Recognition of a Polar Loop on Ribonuclease VapC by a Helical Minibinder

An exposed loop is a demanding thing to recognize: its backbone groups and polar side chains are already well served by water, and a binder must compensate for the water it displaces. This site on the ribonuclease VapC from Katanobacteria presents such a loop, with charged helical surfaces alongside.

Target sequence: MVIVDTSIIIDHLRQTSPDATLLEKLFATEGEGSIAVSTISVQELYAGKSTLDPVKEGHLTKLLSRLVLIPYSLETAQLAGRLSRDMSGYLRFADAAIAATALLKGCPVATLNVKDFEKIEGLKVYRV

Starting binder, 88 residues: SIEEESEELIKEIREKEKRIDGLIKELKKRGNEEEFKKFMAIHERMKMGFELFLDDDDDETPEERKRDLEKMKRDKEKYLKRVEKALS

This is the structural model for those sequences.
């Protein structure tokens, strides 16, 4: 299982090229049942203006239906808080949440922001 | 004007989207359900990316906006050719 961060999903949604996106390549390589996303990323996506438009929201929910949704649990929140504390606050709130999710699942993270996640001890970053 | 040229590009892109949609539906009529699903998924993603571009409030100059629209038109033309090849 591979956990995608919000950047992977945004890149896919905004892509105008007919060539495969990183997310499409992940689906092809790992299978659709193997690509997961945290509900923290869902919160970030719904903060966008596109969800004011029912058609654009429909496209987002259709994409989300192809992903394994991982709820943001109490245990995950506790680990995310410890990560934020231990990294002296350099880690974005959502990145800490996504990293904690991946650590607890024993899964790599796929992201466009590799440098932000590489700093986290024990976290595997998916290599393309 | 650059703004009028950009509006014309938008109209051309939407016309290509309609043509692509019709051709992909022809794949379904021919019983090519797997190809239909693959082509439709990319078509719908490209349409969403275009609509998100149109809604974007970013700091592009009119010249940069036109250049991006020209690229999107070329992307649609590239995809149209792929769909036509699949039907040939």
């Amino acid at each position: 299982m591979v956990i995608v961060d919000t950047s992977i999903i945004i890149d896919h949604l905004r892509q105008t090229s007919p060539d495969a996106t990183l997310l499409e390549k992940l689906f092809a390589t790992e299978g659709e049942g193997s690509i997961a996303v945290s509900t923290i990323s869902v919160q970030e996506l719904y903060a966008g203006k596109s969800t004011l438009d029912p058609v654009k929201e429909g496209h987002l929910t259709k994409l989300l239906s192809r992903l394994v949704l991982i709820p943001y649990s109490l245990e995950t929140a506790q680990l995310a808080g410890r990560l934020s504390r231990d990294m002296s606050g350099y880690l974005r709130f959502a990145d800490a949440a996504i990293a904690a999710t991946a650590l607890l699942k024993g899964c790599p993270v796929a992201t466009l922001n590799v440098k932000d996640f590489e700093k986290i001890e024990g976290l595997k970053v998916y290599r393309v | 004007s650059i703004e009028e040229e950009s509006e014309e590009l938008i109209k051309e892109i939407r016309e290509k989207e309609k043509r692509i949609d019709g051709l992909i539906k022809e794949l379904k009529k021919r019983g090519n359900e797997e190809e239909f699903k693959k082509f439709m998924a990319i078509h719908e993603r490209m349409k969403m990316g275009f609509e998100l571009f149109l809604d974007d409030d970013d700091d592009e100059t009119p010249e940069e906006r036109k250049r991006d629209l020209e690229k999107m038109k070329r992307d649609k033309e590239k995809y149209l050719k792929r769909v036509e090849k699949a039907l040939s």

All structures and outcomes described here come from computational prediction and assessment of the interface, not from measurement.

The target's loop runs from Gln15 to Thr21. The binder meets it with its second helix, which also reaches the target's Lys56 and His59, and with its third. Each variant is made from the current lead, initially the starting binder, and compared with it. Replacements are always in the binder.

Variant 1. Lys71→His + Asp75→Thr is predicted to impair binding severely. In the lead, Asp75 hydrogen-bonds to the target's Thr16 and lies along Ser17 and Pro18, whereas Lys71 only grazes that threonine. A branched side chain at 75 may fit the loop poorly, but the variant cannot be placed reliably, so its contacts are unknown.

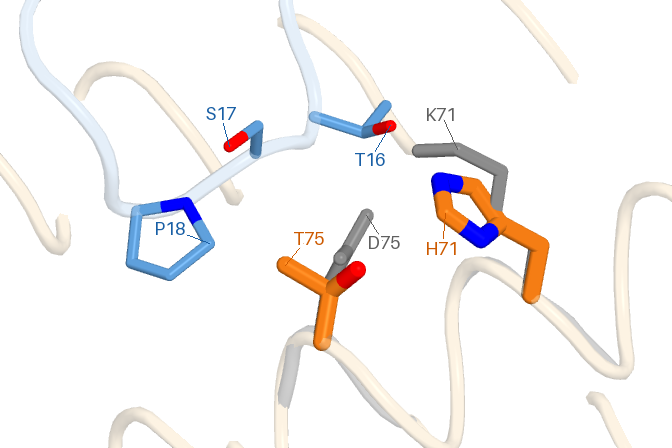
Asp75→Thr and Lys71→His, laid onto the earlier pose near the target's Thr16, Ser17 and Pro18, with old side chains gray, new ones orange and target residues blue. These views use one predicted model apiece and draw its polar contacts as dashes; the description keeps to bonds found in a majority of the models.

Variant 2. Glu44→Met + Arg45→Lys comes out behind in the prediction. Arg45, on the second helix, hydrogen-bonds to the target's backbone at Gln15, Ser17 and Asp19 and forms a salt bridge with Glu24. Lysine keeps only the salt bridge, suggesting that charge cannot substitute for the spread of donors on a guanidinium group. Met44 also gives up the glutamate's contact with the target's His59.

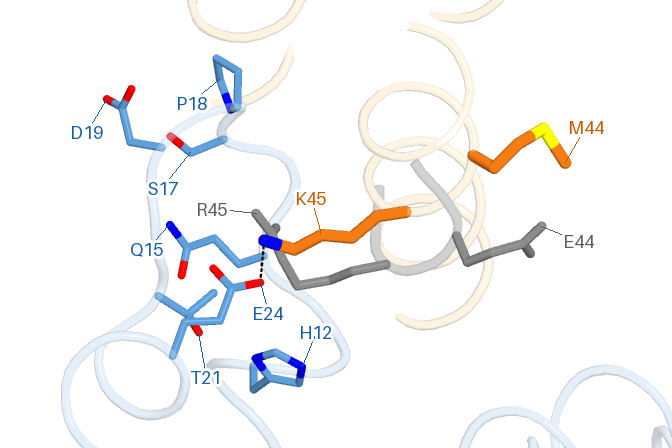
Arg45→Lys and Glu44→Met, with the target's Gln15, Ser17, Asp19 and Glu24.

Variant 3. With Leu52→Phe + Asp56→Leu, predicted affinity is lower. Phe52 keeps the leucine's contacts with the target's Leu13, Arg14 and Lys56 and adds Ser50 and His59, while Leu56, in a binder loop, settles against that arginine. However, the binder's Arg45 loses the target's His12 and Gln15. Added bulk may be disturbing the fit farther along the helix.

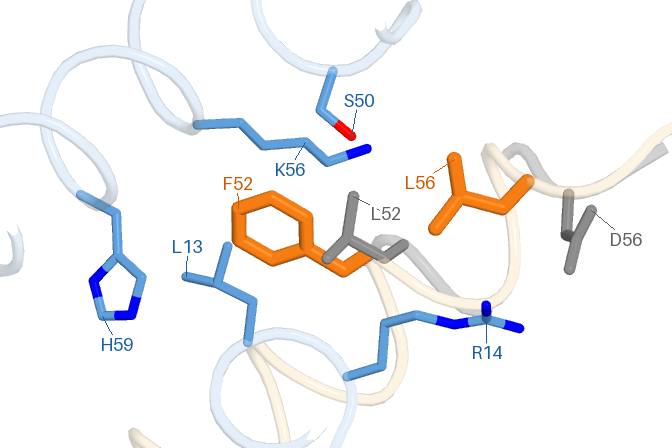
Leu52→Phe and Asp56→Leu, with the target's Leu13, Arg14, Ser50, Lys56 and His59.

Variant 4. Arg45→His + Tyr79→Phe is predicted to diminish binding. His45 hydrogen-bonds to the target's His12 and Gln15 but no longer engages Ser17, Asp19 or Glu24. Phe79 rests on the target's Pro18 as tyrosine did, so the shorter reach and lost salt bridge at 45 are the likelier cause.

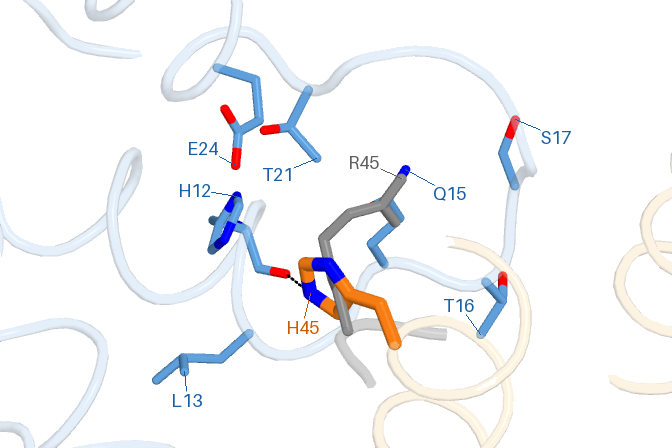
Arg45→His, with the target's His12, Gln15, Ser17 and Glu24.

Variant 5. Glu51→Tyr + Asp75→Gln leaves predicted binding about level. Gln75 preserves the hydrogen bond to the target's Thr16 and the fit along the loop, so a negative charge appears unnecessary here. Tyr51 gains a hydrogen bond to the target's Asp53 and lies against its Val55 and Lys56, without net benefit. The lead is unchanged.

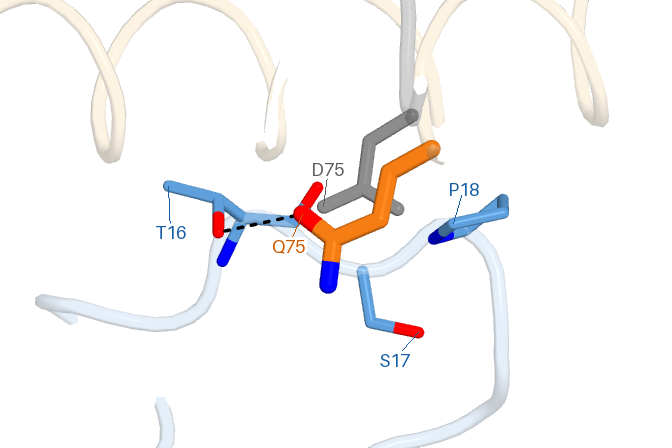
Asp75→Gln, with the target's Thr16, Ser17 and Pro18.

Variant 6. Met48→Gln + Asp55→Glu makes little difference in the prediction and is not kept. Gln48 still touches the target's His59 but lets go of Lys56. Glu55 lies against that lysine and retains the salt bridge to it, yet remains close to the like-charged Asp53 of the target. The electrostatic compromise is much as before.

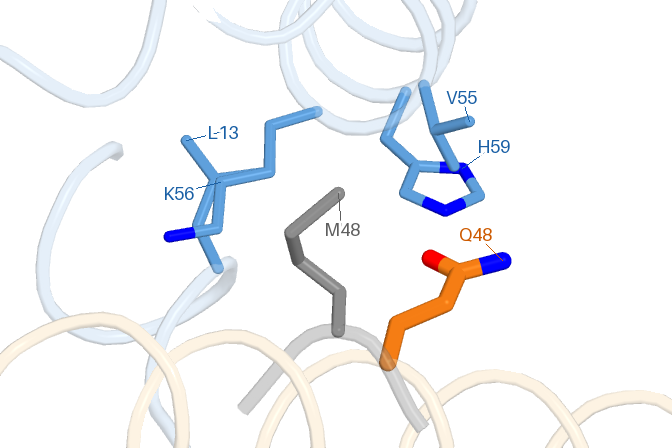
Met48→Gln, with the target's Lys56 and His59.

Variant 7. Asp75→Leu + Arg82→His falls far behind in the prediction, with no dependable binding geometry. Leucine cannot supply the hydrogen bond to the target's Thr16. Arg82, on the third helix, had lain on the target's Pro18, hydrogen-bonded to its backbone and paired with Asp19. Altering both positions may loosen that helix from the loop.

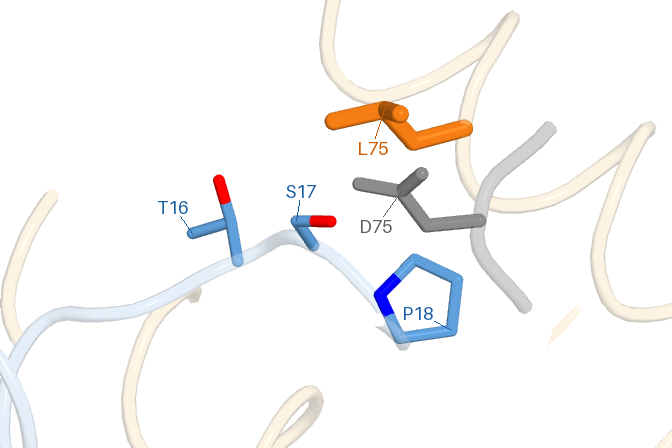
Asp75→Leu, with the target's Thr16, Ser17 and Pro18.

Variant 8. For Arg45→Tyr + Asp56→Thr, predicted affinity is much lower, and the binder's placement is uncertain. Asp56 had only brushed the target's Arg14, which makes position 45 the stronger suspect. A rigid phenol offers neither a positive charge for the target's Glu24 nor several donors for the loop backbone.

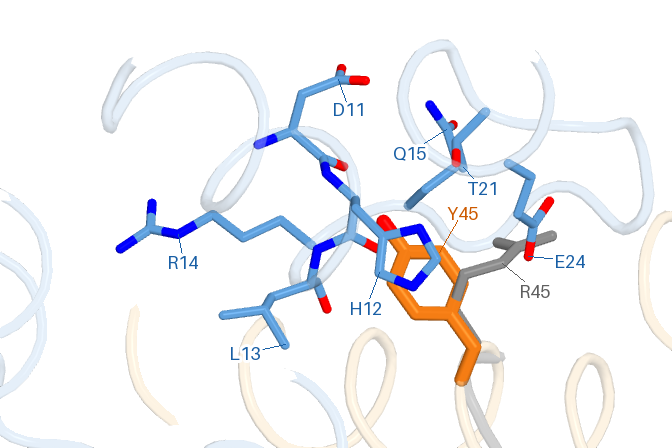
Arg45→Tyr, laid onto the earlier pose near the target's His12, Gln15, Thr21 and Glu24.

Variant 9. Leu52→Ile + Asp68→Thr is roughly neutral in the prediction. Ile52 keeps the target's Leu13 and Lys56 and exchanges Arg14 for Ser50; position 68 has no lasting target contact in either form. The binder's Phe53 and Asp58 take up that arginine, perhaps offsetting two backbone hydrogen bonds lost by Arg45. The lead stands.

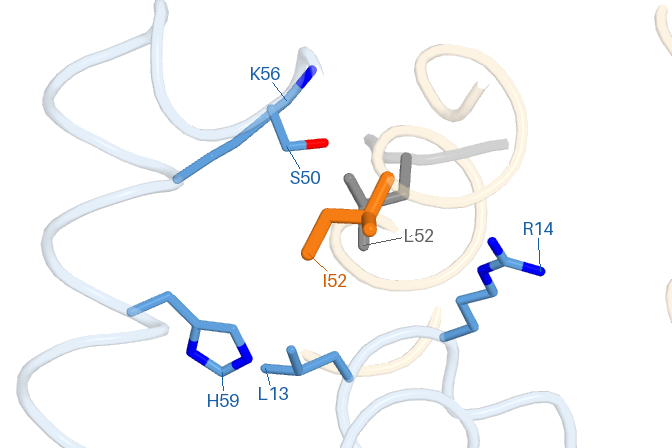
Leu52→Ile, with the target's Leu13, Arg14, Ser50 and Lys56.

Variant 10. Tyr79→Leu + Leu80→Glu leaves predicted affinity essentially unchanged and is not adopted. Leucine covers the target's Pro18 in place of tyrosine, suggesting that position 79 needs nonpolar surface more than an aromatic ring. Position 80 stays clear of the target. The binder's Lys78 loses its salt bridge to the target's Asp19 at no evident net cost.

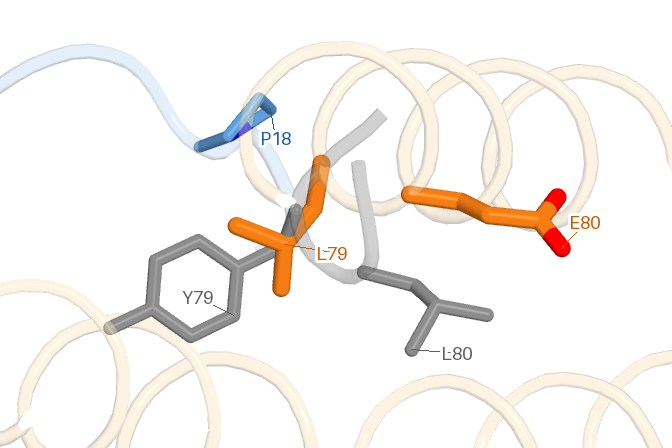
Tyr79→Leu and Leu80→Glu, with the target's Pro18.

Variant 11. Glu51→Arg + Lys78→Arg is predicted to impair binding. Arg78 reproduces the lysine's contacts with the target's Pro18 and Asp19, while Arg51 loses the glutamate's faint contact with the target's Lys56. The binder shifts, gaining a salt bridge from its Asp57 to the target's Lys49 but loosening Arg45 from the target's His12, Asp19 and Thr21. The local contacts do not explain the shift.

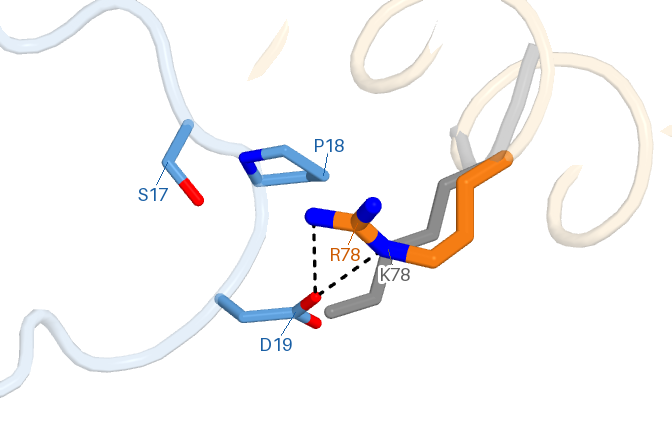
Lys78→Arg, with the old binder laid onto the new pose near the target's Ser17, Pro18 and Asp19.

Variant 12. Leu52→Val + Asp75→Met comes out behind in the prediction. The shorter Val52 retains the target's Lys56 but not Leu13 or Arg14, and Met75 loses the target's Thr16 altogether. The binder's Arg45 also withdraws from the target's His12 and Gln15. Either replacement could contribute.

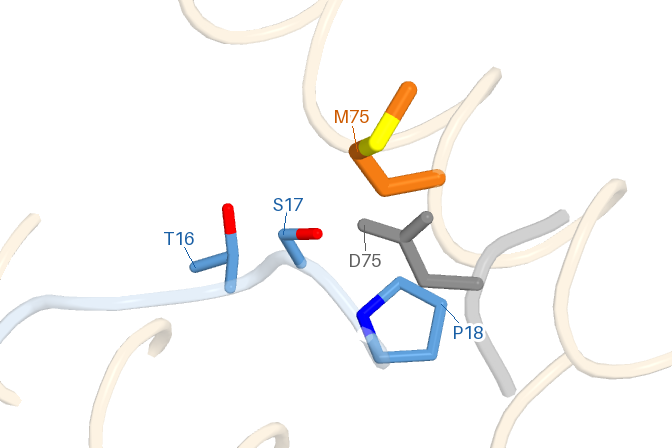
Asp75→Met, with the target's Thr16, Ser17 and Pro18.

Variant 13. Met72→Asn + Asp75→Met lowers predicted affinity. Both new side chains touch the target's Thr16, but the hydrogen bond from position 75 is gone, as is that from the binder's Arg82 to the target's Pro18 backbone. Since the glutamine variant held level and both methionine variants fall back, a polar partner for the threonine seems to matter.

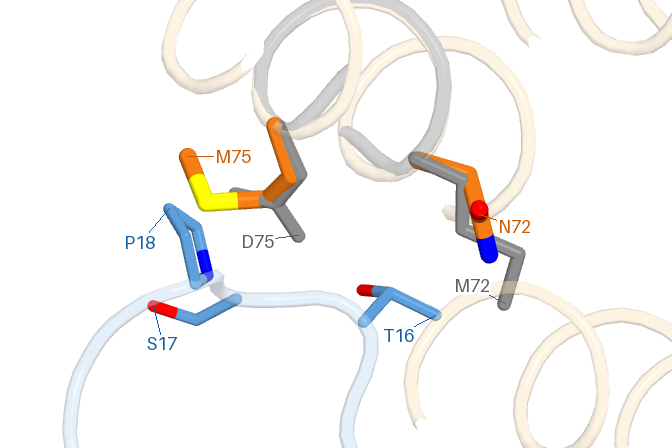
Asp75→Met and Met72→Asn, with the old binder laid onto the new pose near the target's Thr16, Ser17 and Pro18.

Variant 14. Gly49→Ala + Arg82→Trp is predicted to boost binding and becomes the current lead. Glycine hardly reached the target, whereas the alanine methyl fits against its Arg14, Gln15 and Thr16; alanine also generally stabilizes helices. Trp82 gives up a hydrogen bond and a salt bridge but lies over the target's Pro18 and Asp19. Indole stacks well on proline, and exposed salt bridges are often worth little, so either replacement could supply the gain.

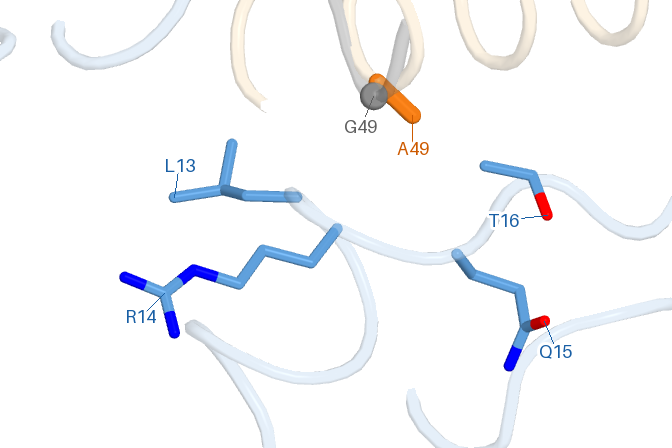
Gly49→Ala, with the target's Leu13, Arg14, Gln15 and Thr16.

Variant 15. Arg45→Leu + Asp56→Ser is predicted to diminish binding sharply, and no trustworthy complex emerges. Leucine can neither donate hydrogen bonds to the target's loop backbone nor pair with its Glu24. The loss of the binder's Asp56, near the target's Arg14, may contribute, but the result fits the earlier replacements of Arg45.

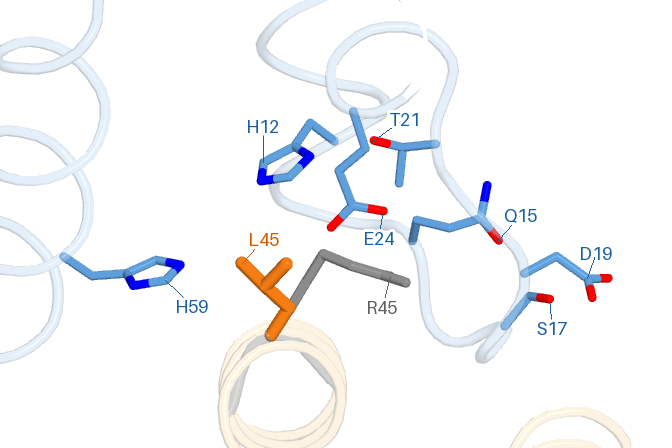
Arg45→Leu, laid onto the earlier pose near the target's Gln15, Ser17, Asp19 and Glu24.

Variant 16. Ala49→Val + Trp82→Leu comes out far behind in the prediction. Val49 touches the same target residues as alanine, but the binder's Met46 parts from the target's Thr16, hinting at crowding. Leu82 keeps the target's Pro18 and loses Asp19. These modest changes do not fully explain so large a drop.

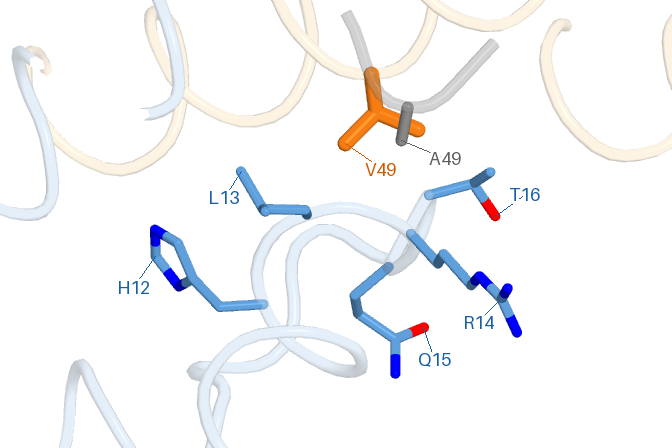
Ala49→Val, with the target's Arg14, Gln15 and Thr16.

Variant 17. Ile42→Thr + Met48→Asn is predicted to improve binding, and both replacements join the current lead. Thr42 maintains the isoleucine's contact with the target's Pro18. Asn48 adds a hydrogen bond to the target's His59, which methionine merely touched. Glutamine made no such bond in variant 6, so the shorter amide may be better positioned, although its contribution is not isolated.

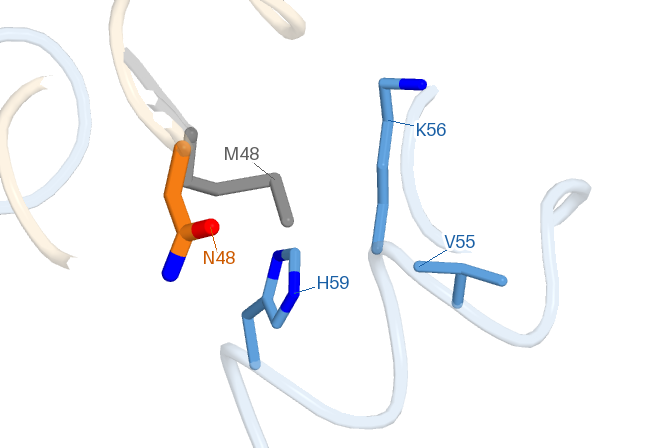
Met48→Asn, with the target's Val55, Lys56 and His59.

Variant 18. Lys47→Ala + Met72→Ile has no appreciable effect on predicted binding and is not retained. Position 47 makes no persistent contact with the target, and Ile72 touches the target's Thr16 as methionine did. Either nonpolar side chain appears adequate there.

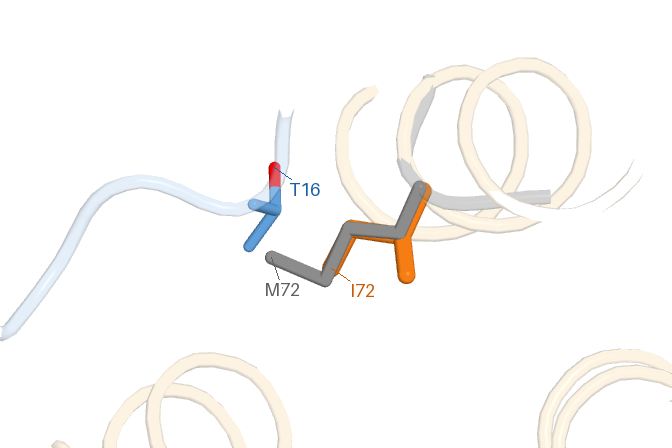
Met72→Ile, with the target's Thr16.

The best design is variant 17, carrying Ile42→Thr + Met48→Asn + Gly49→Ala + Arg82→Trp. It comes out far ahead of the starting binder in the prediction, with a confidently modelled interface.

Final sequence: SIEEESEELIKEIREKEKRIDGLIKELKKRGNEEEFKKFMATHERMKNAFELFLDDDDDETPEERKRDLEKMKRDKEKYLKWVEKALS

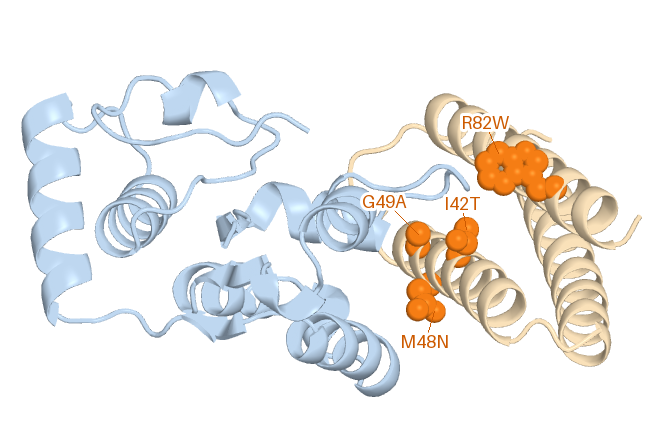
The whole final complex, with the target pale blue, the binder pale orange and side chains that differ from the start as orange spheres.

The predictions favor a binder that satisfies the loop's polar groups and covers its proline. Arginine at binder position 45 appears central, joining the target's backbone at Gln15, Ser17 and Asp19 to Glu24. Position 75 is best served by aspartate or glutamine, hydrogen-bonded to the target's Thr16. Around the target's Pro18, the favored arrangement has binder Thr42, Met46, a hydrophobic residue at 79 and tryptophan at 82. Along the second helix, it has asparagine at 48 for the target's His59, a small alanine at 49, and leucine or isoleucine at 52. Acidic residues at binder positions 55 and 56 pair with the target's Lys56 and Arg14, respectively.

The predictions argue against replacing Arg45, against threonine or nonpolar residues at 75, and against valine at 49, valine or phenylalanine at 52, and leucine or histidine at 82. Because every replacement came paired with another, these preferences are inferences. Extra contacts at the edge of the site bring no predicted benefit when they come at the expense of Arg45's hold on the loop.